# Antibody Fv replacements at the interface with pyridoxamine 5-phosphate oxidase

The target was pyridoxamine 5-phosphate oxidase from Vibrionaceae, possibly a single domain of it.

Target sequence: MSQNLALLPPDEKQMIELDKQASYAVWQVKNGVAERGILLQQAQAQTEDSMREHFEHCVEKYSKIMGL

Starting Fv, numbered sequentially along each chain: VH: EVQLVESGAEVKKPGASVKVSCKASGYTFTFDYIHWVRQAPGQRLEWMGWINPKFDRTKYSQKFQDRVTITRDTSASTAYMELSSLRSEDTAIYYCARAQLLYLFDSSGKIIFVTDYWGQGTLVTVSS VL: QSALTQPASVSGSPGQSITISCTGTSSNIGGSDDVSWFQQHPGKAPKLMLYDVSKRPSGVSSRFSGSKSGNTASLTISGLQAEDEADYYCSSSTSNGSIVFGGGTKLTVL

Structure prediction before any mutation:
């Protein structure tokens, strides 16, 4: 599925990696592997506003899907 | 309340082109993809392509790739589908649909599109 | 592009359960769990009922369930109601992002 990430423009590749990161983080919280605080911590770790906004959007998306 | 509002019905002659618009509201337009899907009378749904509005990156169905162009205007939160060299078999309802890209970590680690909101459809009639 | 195969029609009585099949190949349904189901009433846009084989979007009744075995996905509707009378389409995607649809199944509630 993501086997062609190296062929994407760097910005789009990075946004897909943030999507994956958000999916994993929400899964960890839902399954009790991590505390909810990691969601805010990972959003705040993004140094660019556009990256943080995308990560926050993905966290909201996966939270609805996983029932968090 | 996510909403996709498409442009009005069109009547075209063979050989012409049509451009259908799809205005999105209720979410940030650049966060999700827009798919274009058509349905001829009494026929199946047929995928034409998608656009990632943030990066203006498109993917087209092999059937349509020579005749379809999908574009967007991010300042207007609007996607467009243009189909050229129209034929009578292009008579159909043309839908836009918002698609969330999901990474399914818990299902096999794959990426899928989930088309959760659809426009009302635009009837394009091609008659000689 | 290969189409997914669905029966042209199925029917059931109110309160019964029915199942609609969607058969593809190892390159789509058989190779992934990316299967969606759409309900379409006459003159209306499709409505997403299931995605990823069996997941329901918010607001979709638990009467709608899905499964997959090999190259065949199934939509099951329990407790049939008159409002369930509609056309039903399956879809699947490939890893390159292309989408294929089934031919549709007309469900009649008698």
């Amino acid at each position: 599925m993501s086997q062609n990430l190296a062929l994407l423009p760097p910005d789009e590749k990075q946004m897909i990696e943030l999507d994956k990161q958000a999916s994993y983080a929400v899964w960890q919280v839902k399954n009790g592997v991590a505390e909810r605080g990691i969601l805010l911590q990972q959003a705040q770790a993004q140094t660019e506003d556009s990256m943080r906004e995308h990560f926050e959007h993905c966290v909201e998306k996966y939270s609805k899907i996983m029932g968090l | 309340e996510v909403q996709l509002v498409e442009s009005g019905a069109e009547v075209k002659k063979p050989g012409a082109s049509v451009k259908v618009s799809c205005k999105a509201s209720g979410y940030t337009f650049t966060f999700d993809y827009i798919h274009w899907v058509r349905q001829a009378p009494g026929q199946r749904l047929e995928w034409m392509g998608w656009i990632n509005p943030k990066f203006d990156r498109t993917k087209y169905s092999q059937k349509f790739q020579d005749r379809v162009t999908i574009t967007r205007d991010t300042s207007a939160s609007t996607a467009y589908m243009e189909l050229s060299s129209l034929r009578s078999e292009d008579t159909a309802i043309y839908y836009c649909a918002r698609a969330q890209l999901l990474y399914l970590f818990d299902s096999s680690g794959k990426i899928i599109f989930v088309t959760d909101y659809w426009g009302q459809g635009t009837l394009v009639t091609v008659s000689s | 592009q290969s189409a997914l195969t669905q029966p042209a029609s199925v029917s059931g009585s109110p309160g019964q359960s029915i199942t609609i099949s969607c058969t593809g190949t190892s390159s789509n349904i058989g190779g992934s769990d990316d299967v969606s189901w759409f309900q379409q009433h006459p003159g209306k846009a499709p409505k997403l009922m299931l995605y990823d084989v069996s997941k329901r979007p918010s607001g979709v009744s638990s009467r709608f369930s899905g499964s997959k075995s090999g190259n065949t996905a199934s939509l099951t509707i329990s407790g049939l109601q008159a409002e369930d009378e509609a056309d039903y389409y399956c879809s699947s995607s490939t890893s390159n992002g292309s989408i294929v649809f089934g031919g549709g199944t007309k469900l009649t509630v008698l």

All structures and binding effects described here were predicted by computer, and none was measured at the bench.

## The heavy-chain loops against the target helices

The first mutant combined three heavy-chain replacements: D to L at position 32, R to Y at 57 and F to H at 105. Heavy D32 had grazed target H57, heavy R57 had formed a salt bridge with target E12, and heavy F105 had rested against target Y24 and W27. Computed binding fell sharply, and the complex could not be modelled reliably. Removing the salt bridge may have contributed, but the three effects could not be separated.

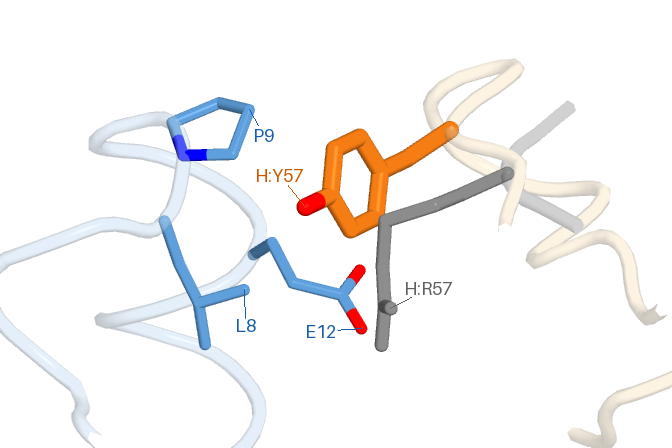
Heavy R to Y at position 57 near target L8, P9 and E12, with the old side chain gray, the new one orange and target residues blue. Only one of the repeated predictions is pictured each time, with dashes for its possible hydrogen bonds; the description keeps to bonds found in a majority of the models.

The next replacement was K to R at heavy position 54, where lysine lay against target M15. Predicted binding was essentially unchanged, and the parent sequence, the best design so far, was retained. Arginine kept the contact, probably because both side chains offer a long aliphatic stem. A backbone hydrogen bond also appeared between heavy I111 and target M1, without evident benefit.

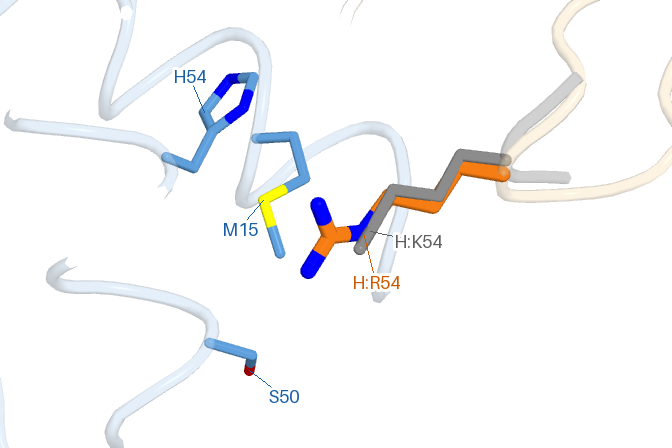
Heavy K to R at position 54, with target M15, S50 and H54.

Heavy L102, in CDR-H3, sat among target K61, Y62 and I65. With L to K at this position, the Fv was predicted to bind far more weakly. No dependable pose emerged, plausibly because a charge was costly in this largely nonpolar patch.

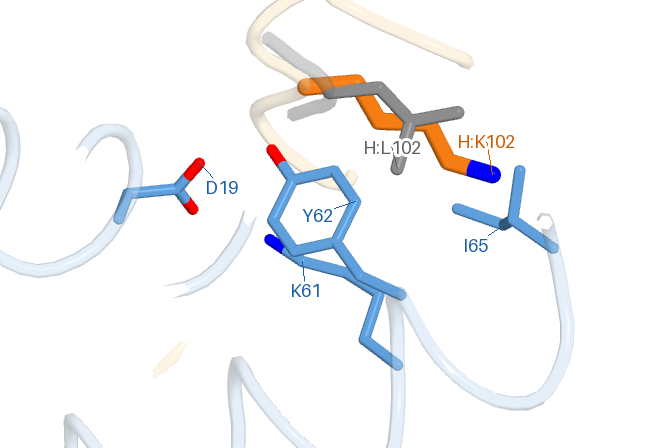
Heavy L to K at position 102, beside target D19, K61, Y62 and I65.

Another heavy-chain mutant carried K to M at position 54, F to R at 55 and Y to M at 103. K54 had touched target M15, and F55 had covered target D11, E12 and M15. Y103 had leaned on target K20, with backbone hydrogen bonds to target S23 and Y62. The modelled interaction became much weaker, and the Fv could not be placed with confidence. Losing two aromatic surfaces at once was a possible cause.

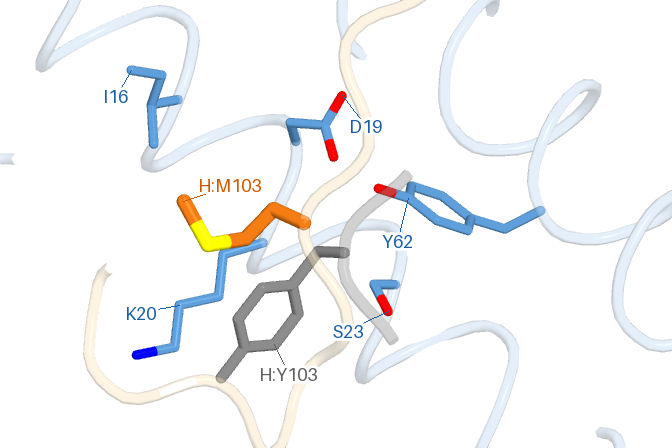
Heavy Y to M at position 103, with target I16, D19, K20, S23 and Y62.

## CDR-L3 and CDR-H3, from the target's N-terminus to Y62

In the light chain, S to D at position 95 replaced a serine that only brushed target M1 and Q3. This mutant was predicted to bind more tightly and became the parent sequence. The aspartate made no persistent target contact, while heavy I111 gained contact with target K20 and heavy Y103 lost its packing against target S23. Any benefit was presumably indirect, since these contacts offered no clear explanation.

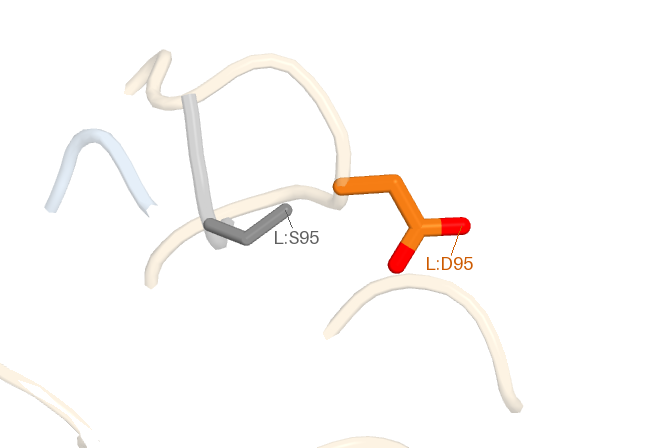
Light S to D at position 95, with the old binder laid onto the new pose and no target residue near enough to draw.

L to D at heavy position 102 again replaced the leucine lying against target K61, Y62 and I65. Computed binding went down. Aspartate only skimmed Y62 and I65, suggesting that it was too polar to cover the patch well. A new hydrogen bond from heavy D32 to target H57 did not compensate, nor did contacts from heavy L101 to target D19 and heavy Y103 to target S23.

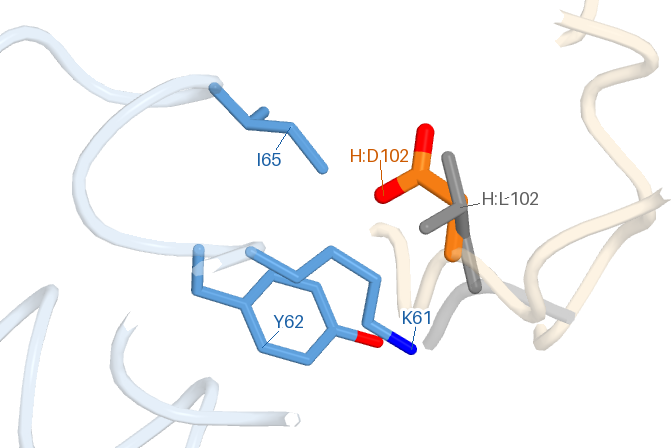
Heavy L to D at position 102, facing target K61, Y62 and I65.

Y to F at heavy position 103 removed just the hydroxyl from the ring beside target K20. The replacement was predicted to diminish binding. Both the K20 contact and the backbone hydrogen bonds to target S23 and Y62 survived, so the hydroxyl seemed to matter in a way the contacts did not reveal.

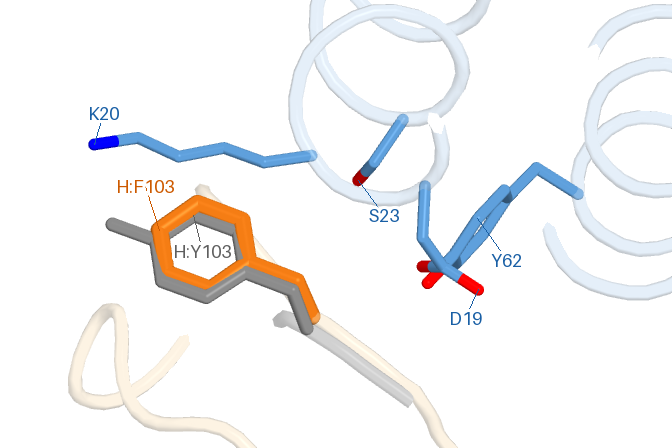
Heavy Y to F at position 103, with target D19, K20, S23 and Y62.

I to F at heavy position 112 enlarged a residue that scarcely reached target M1. Computed binding rose substantially, and the replacement joined light D95 in the parent sequence. Phenylalanine itself held no steady contact with the target. Light G97 gained a backbone-to-backbone hydrogen bond with target M1, while heavy Y33 lost a hydrogen bond to target E12 and heavy I111 left target K20. The ring may have altered how the loops sat around the target's N-terminus.

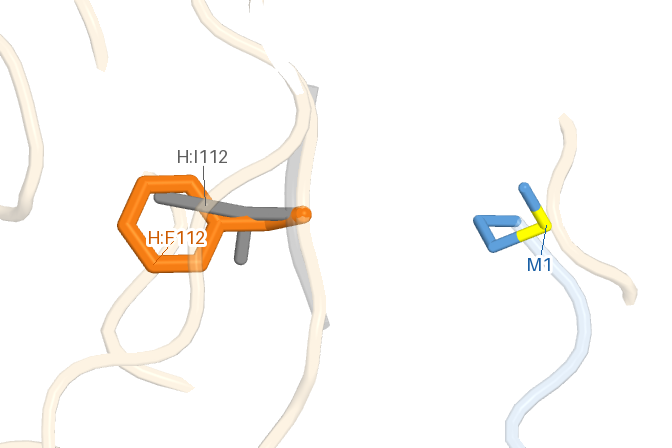
Heavy I to F at position 112, near target M1.

L to Y at heavy position 102 put an aromatic ring where leucine met target K61, Y62 and I65. The modelled interaction weakened greatly. Tyrosine touched the same residues, so their identity did not explain the drop; perhaps the larger, rigid ring fitted poorly among them.

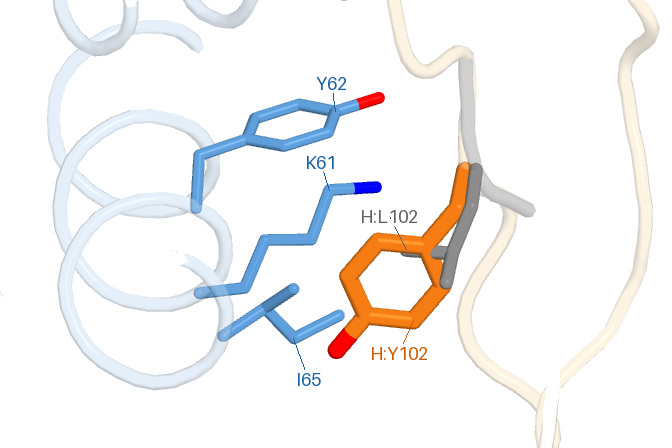
Heavy L to Y at position 102, among target K61, Y62 and I65.

## CDR-H2 and the helix bearing E12

F to A at heavy position 55 removed the ring spanning target D11, E12 and M15. This mutant was predicted to bind more weakly. Alanine reached only E12, and target M1 lost its contacts with heavy Y33 and light G97. Heavy Y33 and N52 gained interactions with target E12, as did heavy F31 with target H54, but these apparently could not make up for the ring's broad surface.

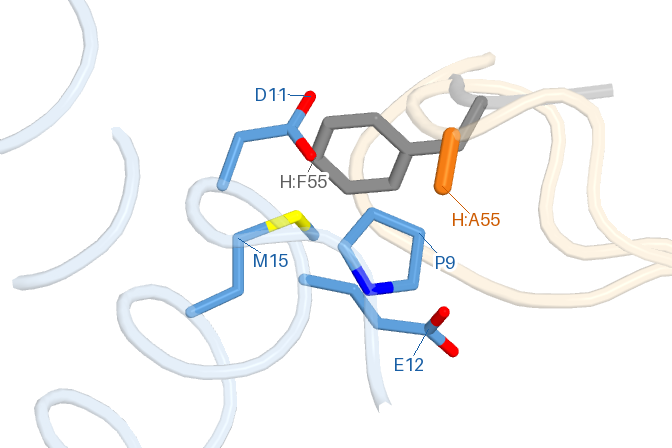
Heavy F to A at position 55, with target P9, D11, E12 and M15.

## CDR-H3 and its neighbouring loops

The next mutant combined F to Y at heavy position 105, K to N at heavy 110 and G to N at light 97. F105 had contacted target Y24 and W27, K110 had touched target Q3, and G97 had hydrogen-bonded to the backbone of target M1. Together, the replacements were predicted to diminish binding.

Heavy Y105 kept its aromatic partners, but contacts around the target's N-terminus were rearranged. Heavy N110 met target M1, and light N97 met target Q3 and N4, hydrogen-bonding to the latter's backbone. Target M1 lost its packing with heavy Y33, L101 and I111, which may have outweighed the gains.

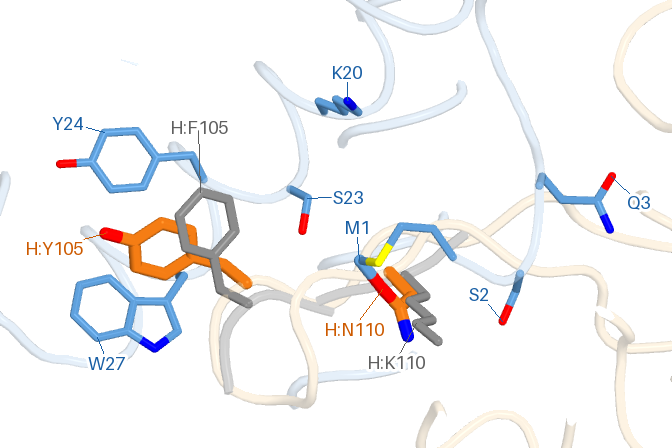
Heavy F to Y at position 105 and K to N at 110, with target M1, S2, Q3, K20, S23, Y24 and W27.

L to I at heavy position 102 changed only the branching of the side chain against target K61, Y62 and I65. Computed binding declined. Isoleucine no longer reached I65, and the bond between light G97 and target M1 disappeared. Taken with lysine, aspartate and tyrosine, this suggested that the site favored leucine's shape as well as its hydrophobicity.

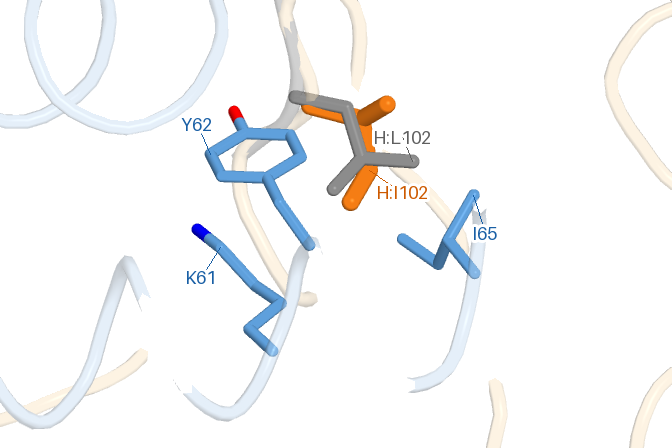
Heavy L to I at position 102, beside target K61, Y62 and I65.

Three heavy-chain replacements then came together: L to R at position 101, Y to T at 103 and K to R at 110. Their original side chains had contacted target M1 and I16, target K20, and target Q3, respectively. The Fv was predicted to bind far more weakly.

The backbone hydrogen bonds at 101 and 103 persisted, as did the I16 and K20 contacts, but R110 only grazed target S2. Target M1 lost contact with heavy positions 33, 101 and 113 and with light G97. A charge beside that methionine and the loss of the tyrosine ring were both plausible causes, though neither was isolated.

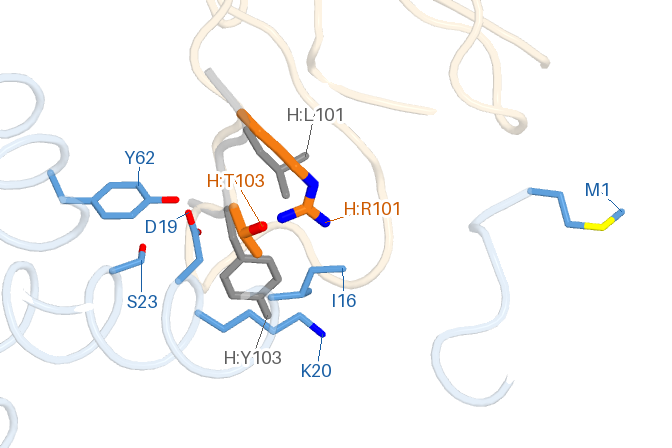
Heavy L to R at position 101 and Y to T at 103, with target M1, I16, D19, K20, S23 and Y62.

A further heavy-chain mutant carried F to H at position 31, K to R at 54 and F to V at 105. F31 had rested against target H57, K54 against target M15, and F105 against target Y24 and W27. The modelled interaction grew stronger, and all three replacements entered the parent sequence.

Heavy H31 stayed against target H57 and added hydrogen bonds to it and to target E53, while heavy R54 and V105 kept their predecessors' partners. Histidine's polar ring offered a likely explanation, especially as R54 alone had been neutral in an earlier background. Its contribution could not, however, be separated from the others.

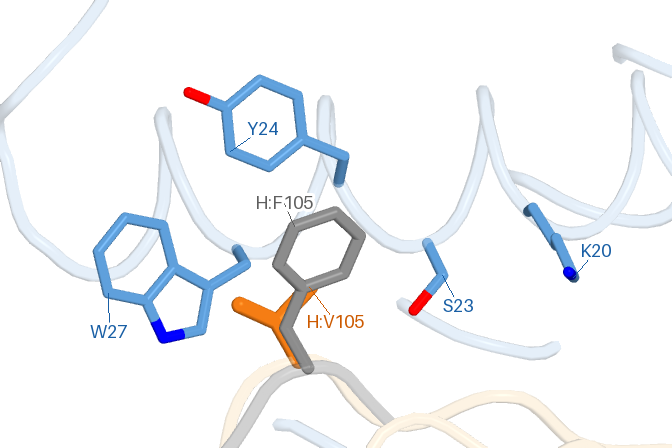
Heavy F to V at position 105, with target K20, S23, Y24 and W27.

V to M at heavy position 105 lengthened the side chain touching target Y24 and W27. Computed binding stayed about level, and valine was retained. Methionine met the same rings, suggesting that this surface accepted more than one nonpolar shape.

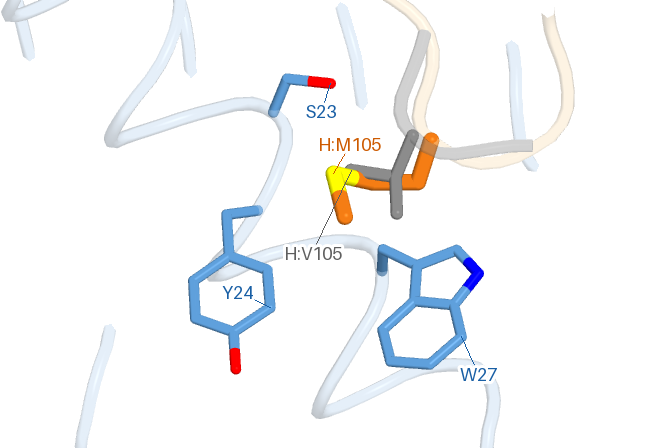
Heavy V to M at position 105, near target S23, Y24 and W27.

## The interface as a whole

The best design carried light S to D at position 95, with heavy F to H at 31, K to R at 54, F to V at 105 and I to F at 112. It was predicted to bind far more tightly than the starting Fv, through a confidently modelled interface.

Final sequence: VH: EVQLVESGAEVKKPGASVKVSCKASGYTFTHDYIHWVRQAPGQRLEWMGWINPRFDRTKYSQKFQDRVTITRDTSASTAYMELSSLRSEDTAIYYCARAQLLYLVDSSGKIFFVTDYWGQGTLVTVSS VL: QSALTQPASVSGSPGQSITISCTGTSSNIGGSDDVSWFQQHPGKAPKLMLYDVSKRPSGVSSRFSGSKSGNTASLTISGLQAEDEADYYCSSSTDNGSIVFGGGTKLTVL

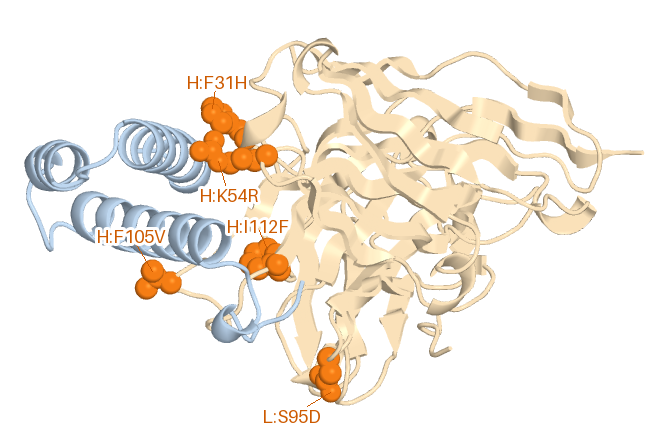
The whole final complex, with the target pale blue, the binder pale orange and side chains that differ from the start as orange spheres.

The predictions favored a largely hydrophobic CDR-H3 laid against the target helices, with backbone hydrogen bonds to target S23, K61 and Y62. Leucine was preferred at heavy 102, and tyrosine over phenylalanine at heavy 103. Heavy 105 accepted either valine or methionine against target Y24 and W27.

Around this core, the favored design had a hydrogen-bonding histidine at heavy 31, a long side chain at 54 and an aromatic ring at 55, with heavy R57 paired to target E12. It enclosed target M1 with heavy W50, L101, I111 and F113 and the backbone of light G97. Heavy F112 and light D95 boosted predicted binding without steady target contacts, so positions just outside the interface also deserved attention.

The predictions argued against charge, extra bulk or altered branching at heavy 102, against trimming the aromatic side chains at heavy 55 and 103, and, less directly, against combinations that stripped contacts from target M1.